# A nanobody against the enamine deaminase RidA

The nanobody studied here covers a patch of RidA from Chloroflexota made up of one face of a helix and the loops beside it. The surface mixes small hydrophobic groups with polar and charged side chains.

Target sequence: MELEHINPVNICPAPGYSHVVKAGNTVYIAGQVGRKPDGSLAGLDVESQTDQIFKNLIAALESVGGGLENLVKTMVYVTDATHLAGFKKVRDKYLTGNLPAQTGVIVKLGTPEFKIEIEAIAFIP

Starting nanobody: QVQLVESGGGLVQPGRSLRLSCAASGYDISTRYAAWYRQAPGKQRELVASIWFDGDTDYADSVKGRFTISRDNGKNTVYLQMNSLKPEDTAVYYCNVASGRYWGQGTQVTVSS

Modelled complex:
Amino acid sequence: MELEHINPVNICPAPGYSHVVKAGNTVYIAGQVGRKPDGSLAGLDVESQTDQIFKNLIAALESVGGGLENLVKTMVYVTDATHLAGFKKVRDKYLTGNLPAQTGVIVKLGTPEFKIEIEAIAFIP
Amino acid sequence: QVQLVESGGGLVQPGRSLRLSCAASGYDISTRYAAWYRQAPGKQRELVASIWFDGDTDYADSVKGRFTISRDNGKNTVYLQMNSLKPEDTAVYYCNVASGRYWGQGTQVTVSS
């Protein structure tokens, strides 16, 4: 068995699932929302939530010895098309080199305050 | 080979100060998450203070205004300045980097008369 189940110490606890599952060189990262480690929302605006999501993705990747450069795929879930500009503004601060494949869709999220959620897949050779 | 070496713990009287150091080798902390956790006997390890790659900091409510986390990138070292120490601050203090990936061995802080 080469699966590692990891919940980074600086991501809000995840009852009922793992934040990170490493299967060999492939890393699956559960959808991240704009929650700080204590569970509080980073802000009501999409930019604050996206910034926290990228902090959470960095924490997830660090916990398995990787970084944002190891991302190969993201799925971006926004609750309204008007949030796309703020998401892209923050994304472009964090993702600057070889970029991952991306899917973006408009959906409802489980809590009304969440404007964006990002799940990701990484590869650490 | 990542090594984290904590120092600066000890026995002090209430109201006094201590400064903990966590020197890292084999891992560059300059753009990484670092944190101090503590564990009292019979209790779970709890976050005390953290500093993110961009310099943003967080503190447990019980230490806000008394403790300050900082780092010196030139020395690859994370600090915890602990002022106005109370008996409830007694614990083993652990340095953490890389979001839980690396932990130090801990340094004891004891606050008592």

Residues are numbered sequentially along each chain, without an antibody numbering scheme. All structures and binding outcomes here come from computation rather than experiment.

At the start, the nanobody's Tyr33 and Trp52 lie against the target's Asn10, and its framework residue Tyr37 meets Val9. CDR2 gathers around the target's Lys55, while CDR3 reaches the helix end, from Ala59 to Gly65. Each round mutates the working design, the best so far, and is compared with it.

## Round 1: R32N/A98N

With R32N/A98N, predicted affinity decreases sharply, and the mutations are dropped. The binder's Arg32 in CDR1 and Ala98 in CDR3 only graze the target's Glu62, with Ala98 also near Ser63. The variant cannot be placed reliably on the target. Losing a positive charge near Glu62 or crowding position 98 could each be responsible.

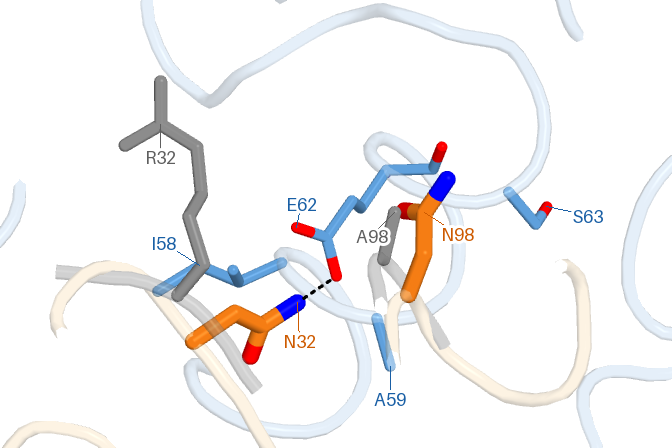
R32N/A98N beside the target's Ile58, Ala59, Glu62 and Ser63, with old side chains gray, new ones orange and target residues blue. Only one of the repeated predictions is pictured each time, with dashes for its possible hydrogen bonds; the text goes by what most predictions agree on, which may be fewer bonds.

## Round 2: R32K/Y33L

R32K/Y33L leaves predicted affinity about the same and is not kept. Lys32 retains the positive charge and settles against the target's Glu62, while Leu33 covers Asn10 as tyrosine did. The binder's Tyr37 and Ser99 gain hydrogen bonds to the target backbone, but Ser99 loses those to Asn10 and Glu62, and Trp52 leaves Pro37. The gains and losses appear to cancel.

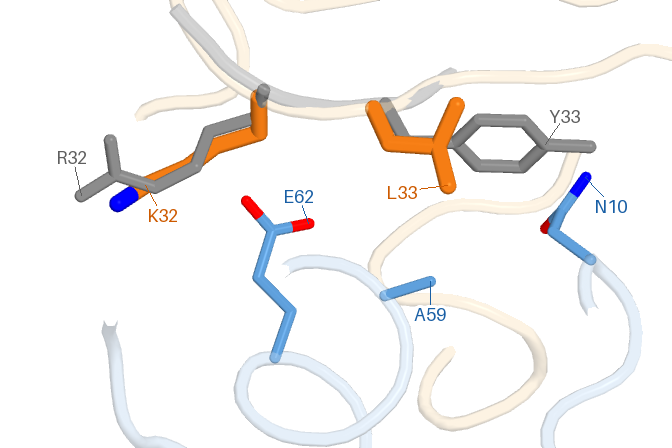
Y33L and R32K with the target's Asn10, Ala59 and Glu62.

## Round 3: Y33H/R101F

Y33H/R101F is computed to be strongly unfavorable, so the working design stands. Arg101 in CDR3 lies across the target's Ser63, Val64 and Gly65 and hydrogen-bonds to the Ser63 backbone. A phenylalanine side chain cannot donate such a bond, which may matter at a helix end with free carbonyls. However, no dependable binding mode emerges, and the ring covering Asn10 changes too.

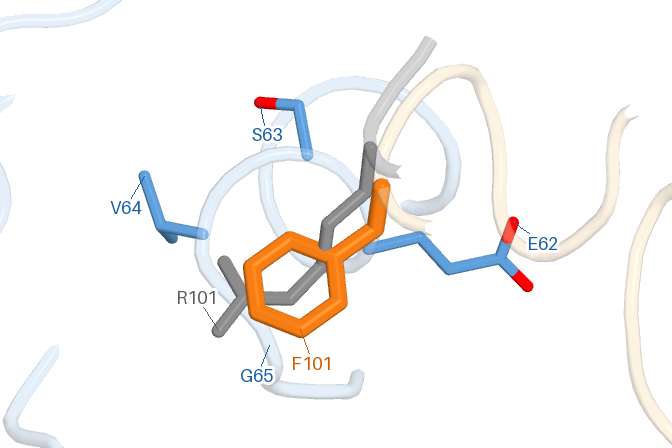
R101F near the target's Glu62, Ser63, Val64 and Gly65.

## Round 4: Y33H/F53V

Y33H/F53V scores about level with the working design and is set aside. His33 stays against the target's Asn10, adds a hydrogen bond to it, and bonds to Glu62 through its backbone. The shorter Val53 loses phenylalanine's contacts with the target's Lys55, Ile58 and Tyr94. Trp52 also slips off Asn10 and Pro37, and Asp54 loses its salt bridge to Lys55. Histidine can evidently fit at 33, which shifts suspicion in round 3 toward R101F.

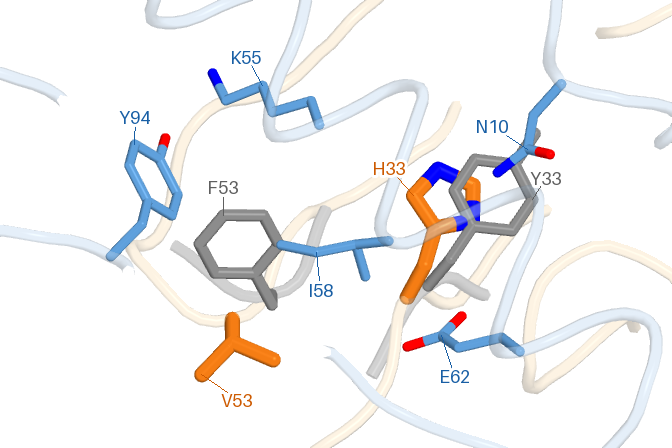
Y33H and F53V with the target's Asn10, Lys55, Ile58, Glu62 and Tyr94.

## Round 5: R32Q/S99I

R32Q/S99I is predicted to diminish binding greatly and is discarded. The binder's Ser99 rests on the target's Ala59 and hydrogen-bonds to Asn10 and Glu62, linking loop and helix. Isoleucine is larger and has no hydroxyl, so it probably fits poorly there. Gln32 also removes a charge near Glu62, and the variant's position is too uncertain to reveal new contacts.

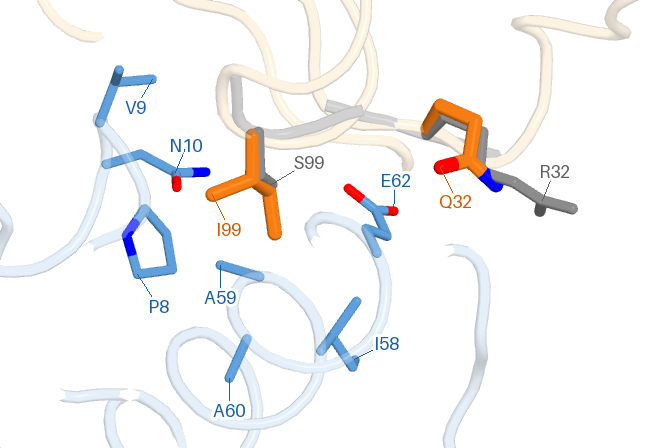
S99I and R32Q, laid onto the earlier design's pose, near the target's Pro8 to Asn10, Ile58 to Ala60 and Glu62.

## Round 6: Y27G/S99T

Y27G/S99T ranks far lower and is not carried forward. Threonine keeps the hydroxyl of Ser99, yet no reliable complex is predicted, so even an added methyl may be too much between the target's Asn10 and Ala59. The binder's Tyr27 has no lasting target contact, but glycine there could loosen CDR1.

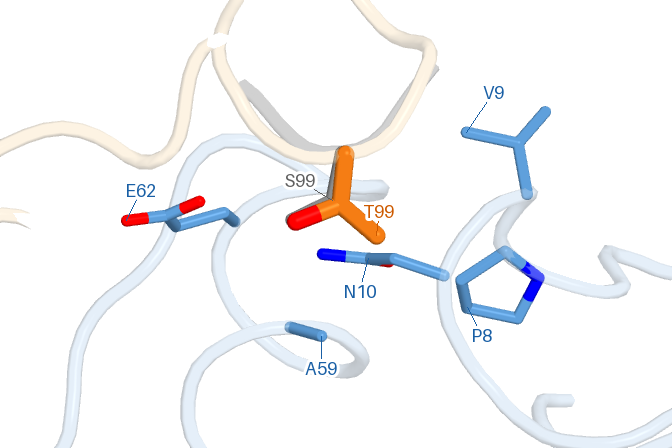
S99T, laid onto the earlier design's pose, among the target's Pro8, Val9, Asn10, Ala59 and Glu62.

## Round 7: F53H/T57L

Predicted affinity increases with F53H/T57L, which becomes the working design. Both sites lie in CDR2. His53 touches the target's Lys55, Ile58 and Tyr94 just as phenylalanine did, offering a more polar ring to a partly polar patch. Position 57 stays clear of the target before and after, and the binder's Asp54 now sits near the like charge of the target's Asp51. These contacts do not explain the gain.

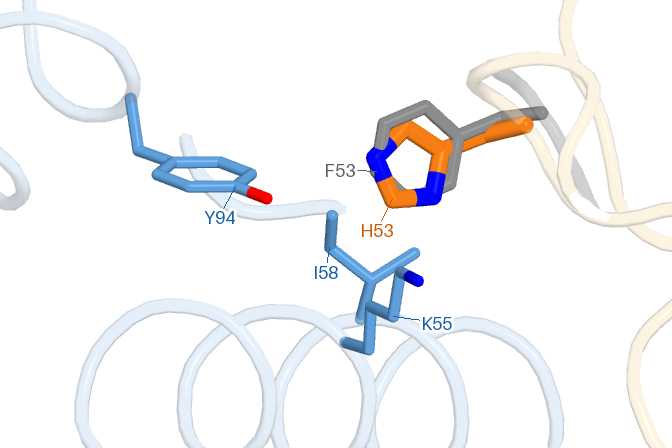
F53H against the target's Lys55, Ile58 and Tyr94.

## Round 8: D28T/N96L

D28T/N96L is predicted to boost binding, and both mutations join the working design. Position 28 in CDR1 loses a negative charge but remains out of contact. Leu96 in CDR3 brushes the target's Val9 as asparagine did, though it is a more natural neighbor for that hydrophobic side chain. The backbone of the binder's Tyr33 gains a hydrogen bond to Glu62, hinting at a subtle reseating that either mutation could cause.

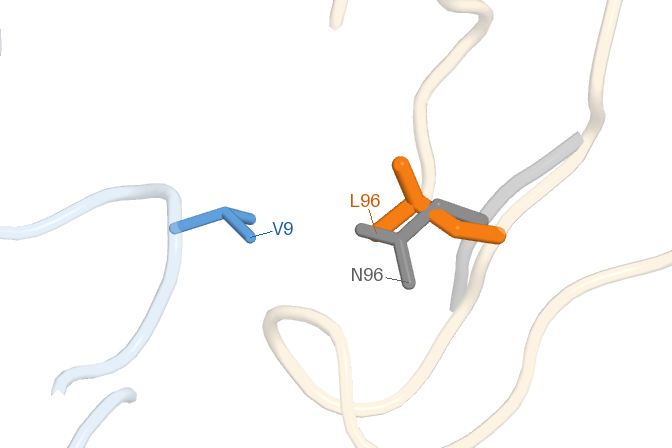
N96L beside the target's Val9.

## Round 9: Y27N/S99R

Y27N/S99R scores far below the working design and is dropped. By now the binder's Tyr27 skims the target's Glu62, and Ser99 has added a backbone-to-backbone hydrogen bond with Val9 to its earlier contacts. Arginine might seem a good partner for Glu62, but the variant finds no convincing placement. Its long side chain probably cannot fit where serine sits.

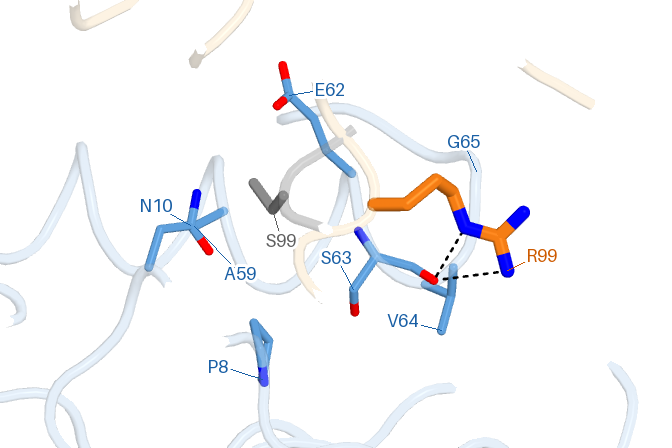
S99R among the target's Pro8, Asn10, Ala59 and Glu62 to Gly65.

## Round 10: Y33N/A98H

For Y33N/A98H, predicted affinity decreases steeply, and neither mutation is kept. Asparagine at 33 offers less surface to cover the target's Asn10, while histidine puts a ring where the small Ala98 now presses against Glu62. Either could disturb the fit, and the modelled complex is too doubtful to show which.

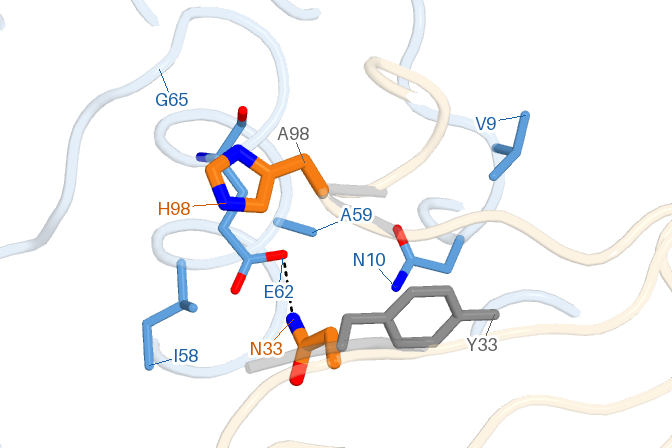
Y33N and A98H near the target's Val9, Asn10, Ile58, Ala59, Glu62 and Gly65.

## Round 11: D54G/G100A

D54G/G100A ranks much lower, leaving the working design unchanged. Glycine at 54 removes a salt bridge to the target's Lys55, along with a possible repulsion from Asp51. The binder's Gly100 only skirts Val9, but it follows Ser99 and may allow a backbone shape that alanine resists. With no trustworthy pose, both explanations remain open.

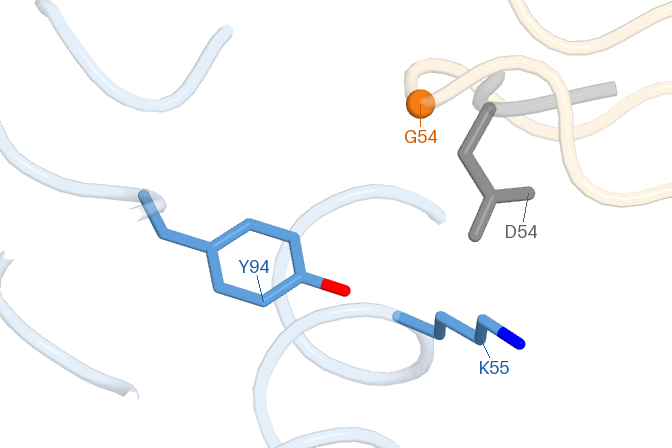
D54G near the target's Lys55 and Tyr94.

## Round 12: D54Y/S99Y

The pair D54Y/S99Y is computed to be highly unfavorable and is discarded. Tyr54 has no charge to pair with the target's Lys55. Tyr99 keeps a hydroxyl but holds it at the end of a large ring, probably beyond the positions where serine meets Asn10 and Glu62. The variant again lacks a well-defined binding mode.

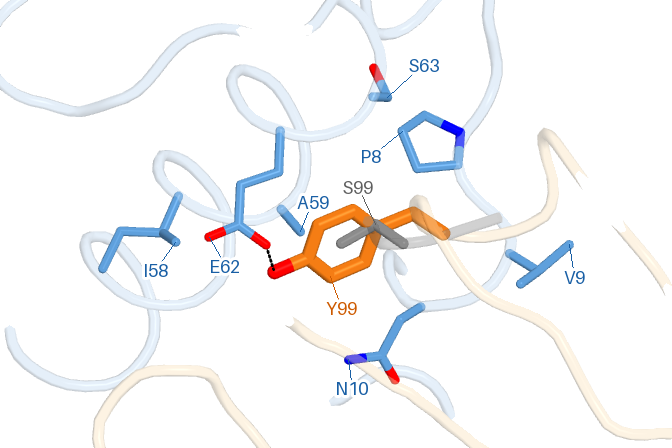
S99Y among the target's Pro8 to Asn10, Ile58, Ala59, Glu62 and Ser63.

## Round 13: Y33H/A98N

Y33H/A98N is predicted to diminish binding substantially and is not retained. Yet the contacts look attractive: His33 adds a hydrogen bond to the target's Asn10, Asn98 adds one to the Glu62 backbone, and the binder's Tyr37 and Leu96 engage Val9 more closely. They do not account for the loss. Since His33 is tolerated in round 4 and Asn98 also features in round 1, the larger side chain at 98 is the likelier cause.

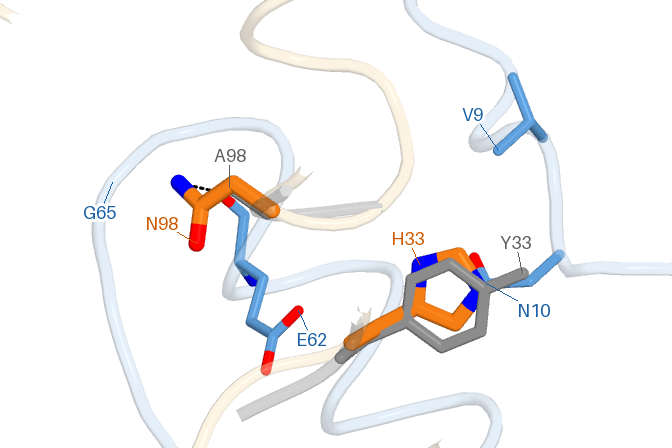
Y33H and A98N with the target's Val9, Asn10, Glu62 and Gly65.

## Round 14: S99M/R101V

S99M/R101V scores well below the working design, by a wide margin, and is set aside. Methionine lacks the hydroxyl that Ser99 offers to the target's Asn10 and Glu62. Valine lacks both the reach of Arg101 and a side-chain donor for the Ser63 backbone. Stripping both polar groups from CDR3 plausibly explains why the binder cannot be placed with confidence.

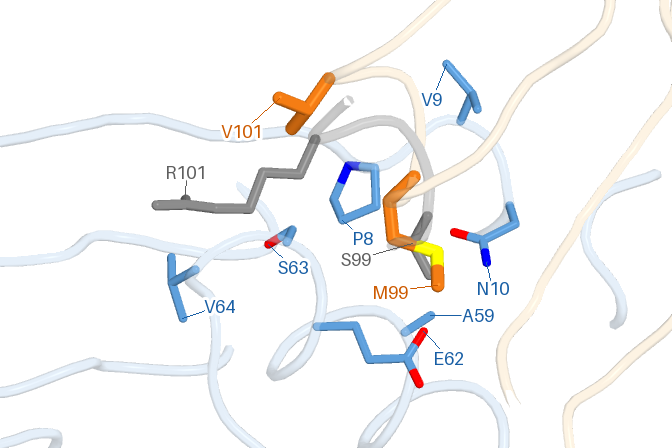
S99M and R101V near the target's Pro8 to Asn10, Ala59 and Glu62 to Val64.

## Round 15: T31R/H53F

Predicted affinity is essentially unchanged by T31R/H53F, so the working design stays. Position 31 in CDR1 makes no stable target contact with either residue. The restored Phe53 keeps the target's Lys55 and Ile58 but trades Tyr94 for Ala59 and Glu62. Either ring seems acceptable here, which cautions against crediting His53 alone for round 7.

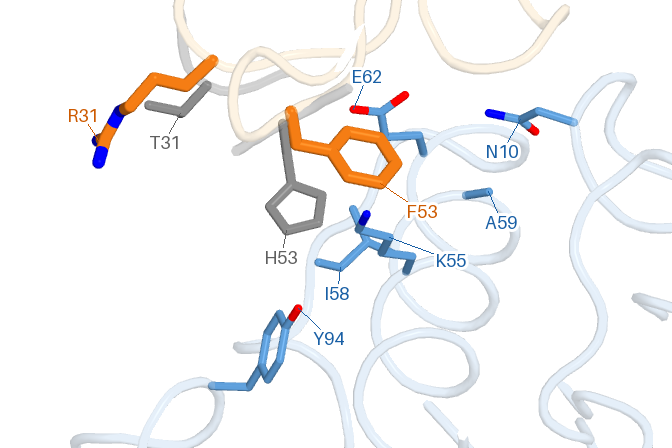
H53F and T31R with the target's Asn10, Lys55, Ile58, Ala59, Glu62 and Tyr94.

## Round 16: L96V/A98G

L96V/A98G ranks higher and becomes the working design. Val96 remains hydrophobic and, like leucine, only lightly touches the target's Val9. Gly98 gives up alanine's firmer contact with Glu62 and merely grazes Glu62 and Ser63. Less bulk may let CDR3 settle more comfortably, consistent with the results for asparagine and histidine at 98, although the two mutations are not tested separately.

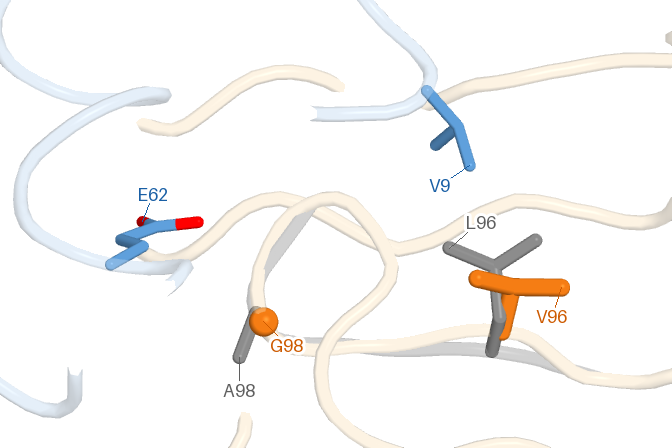
A98G and L96V beside the target's Val9 and Glu62.

## The final design

The best design overall comes from round 16 and carries D28T/F53H/T57L/N96V/A98G. It ranks far higher than the start in predicted binding, and its interface is modelled with confidence.

Final nanobody: QVQLVESGGGLVQPGRSLRLSCAASGYTISTRYAAWYRQAPGKQRELVASIWHDGDLDYADSVKGRFTISRDNGKNTVYLQMNSLKPEDTAVYYCVVGSGRYWGQGTQVTVSS

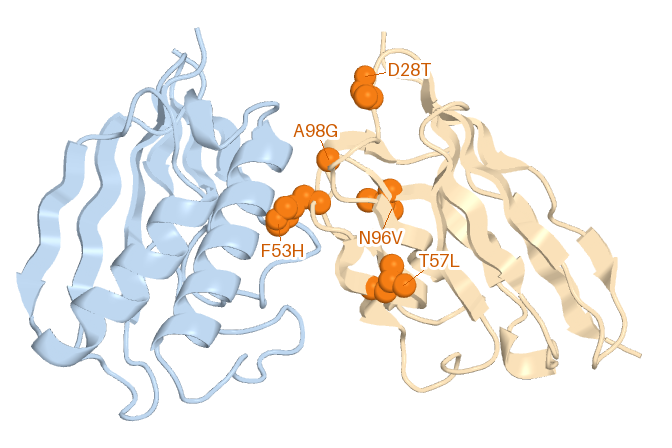
The whole final complex, with the target pale blue, the binder pale orange and side chains that differ from the start as orange spheres.

## What this target wants from a binder

The predictions favor keeping the central contacts and adjusting their surroundings. The binder's Ser99 supplies a small hydroxyl-bearing side chain that links the target's Asn10 and Glu62, while its backbone bonds to Val9. Arg101 provides a long hydrogen-bond donor across Ser63 to Gly65.

Tyr33, Tyr37 and Trp52 give aromatic cover to the target's Val9 and Asn10, with leucine or histidine tolerated at 33 in some combinations. A ring at 53 suits Lys55 and Ile58, and an acidic side chain pairs with Lys55. In the final model that salt bridge comes from Asp56, though both variants replacing Asp54 also score poorly. At the margins, the predictions favor a modest hydrophobic residue at 96 and a very small one at 98.

They disfavor anything larger than serine at 99, added bulk at 98, hydrophobic replacements for Arg101, and possibly losing the positive charge at 32. Because mutations always come in pairs, these preferences are inferences, and extra modelled hydrogen bonds alone do not guarantee better predicted binding.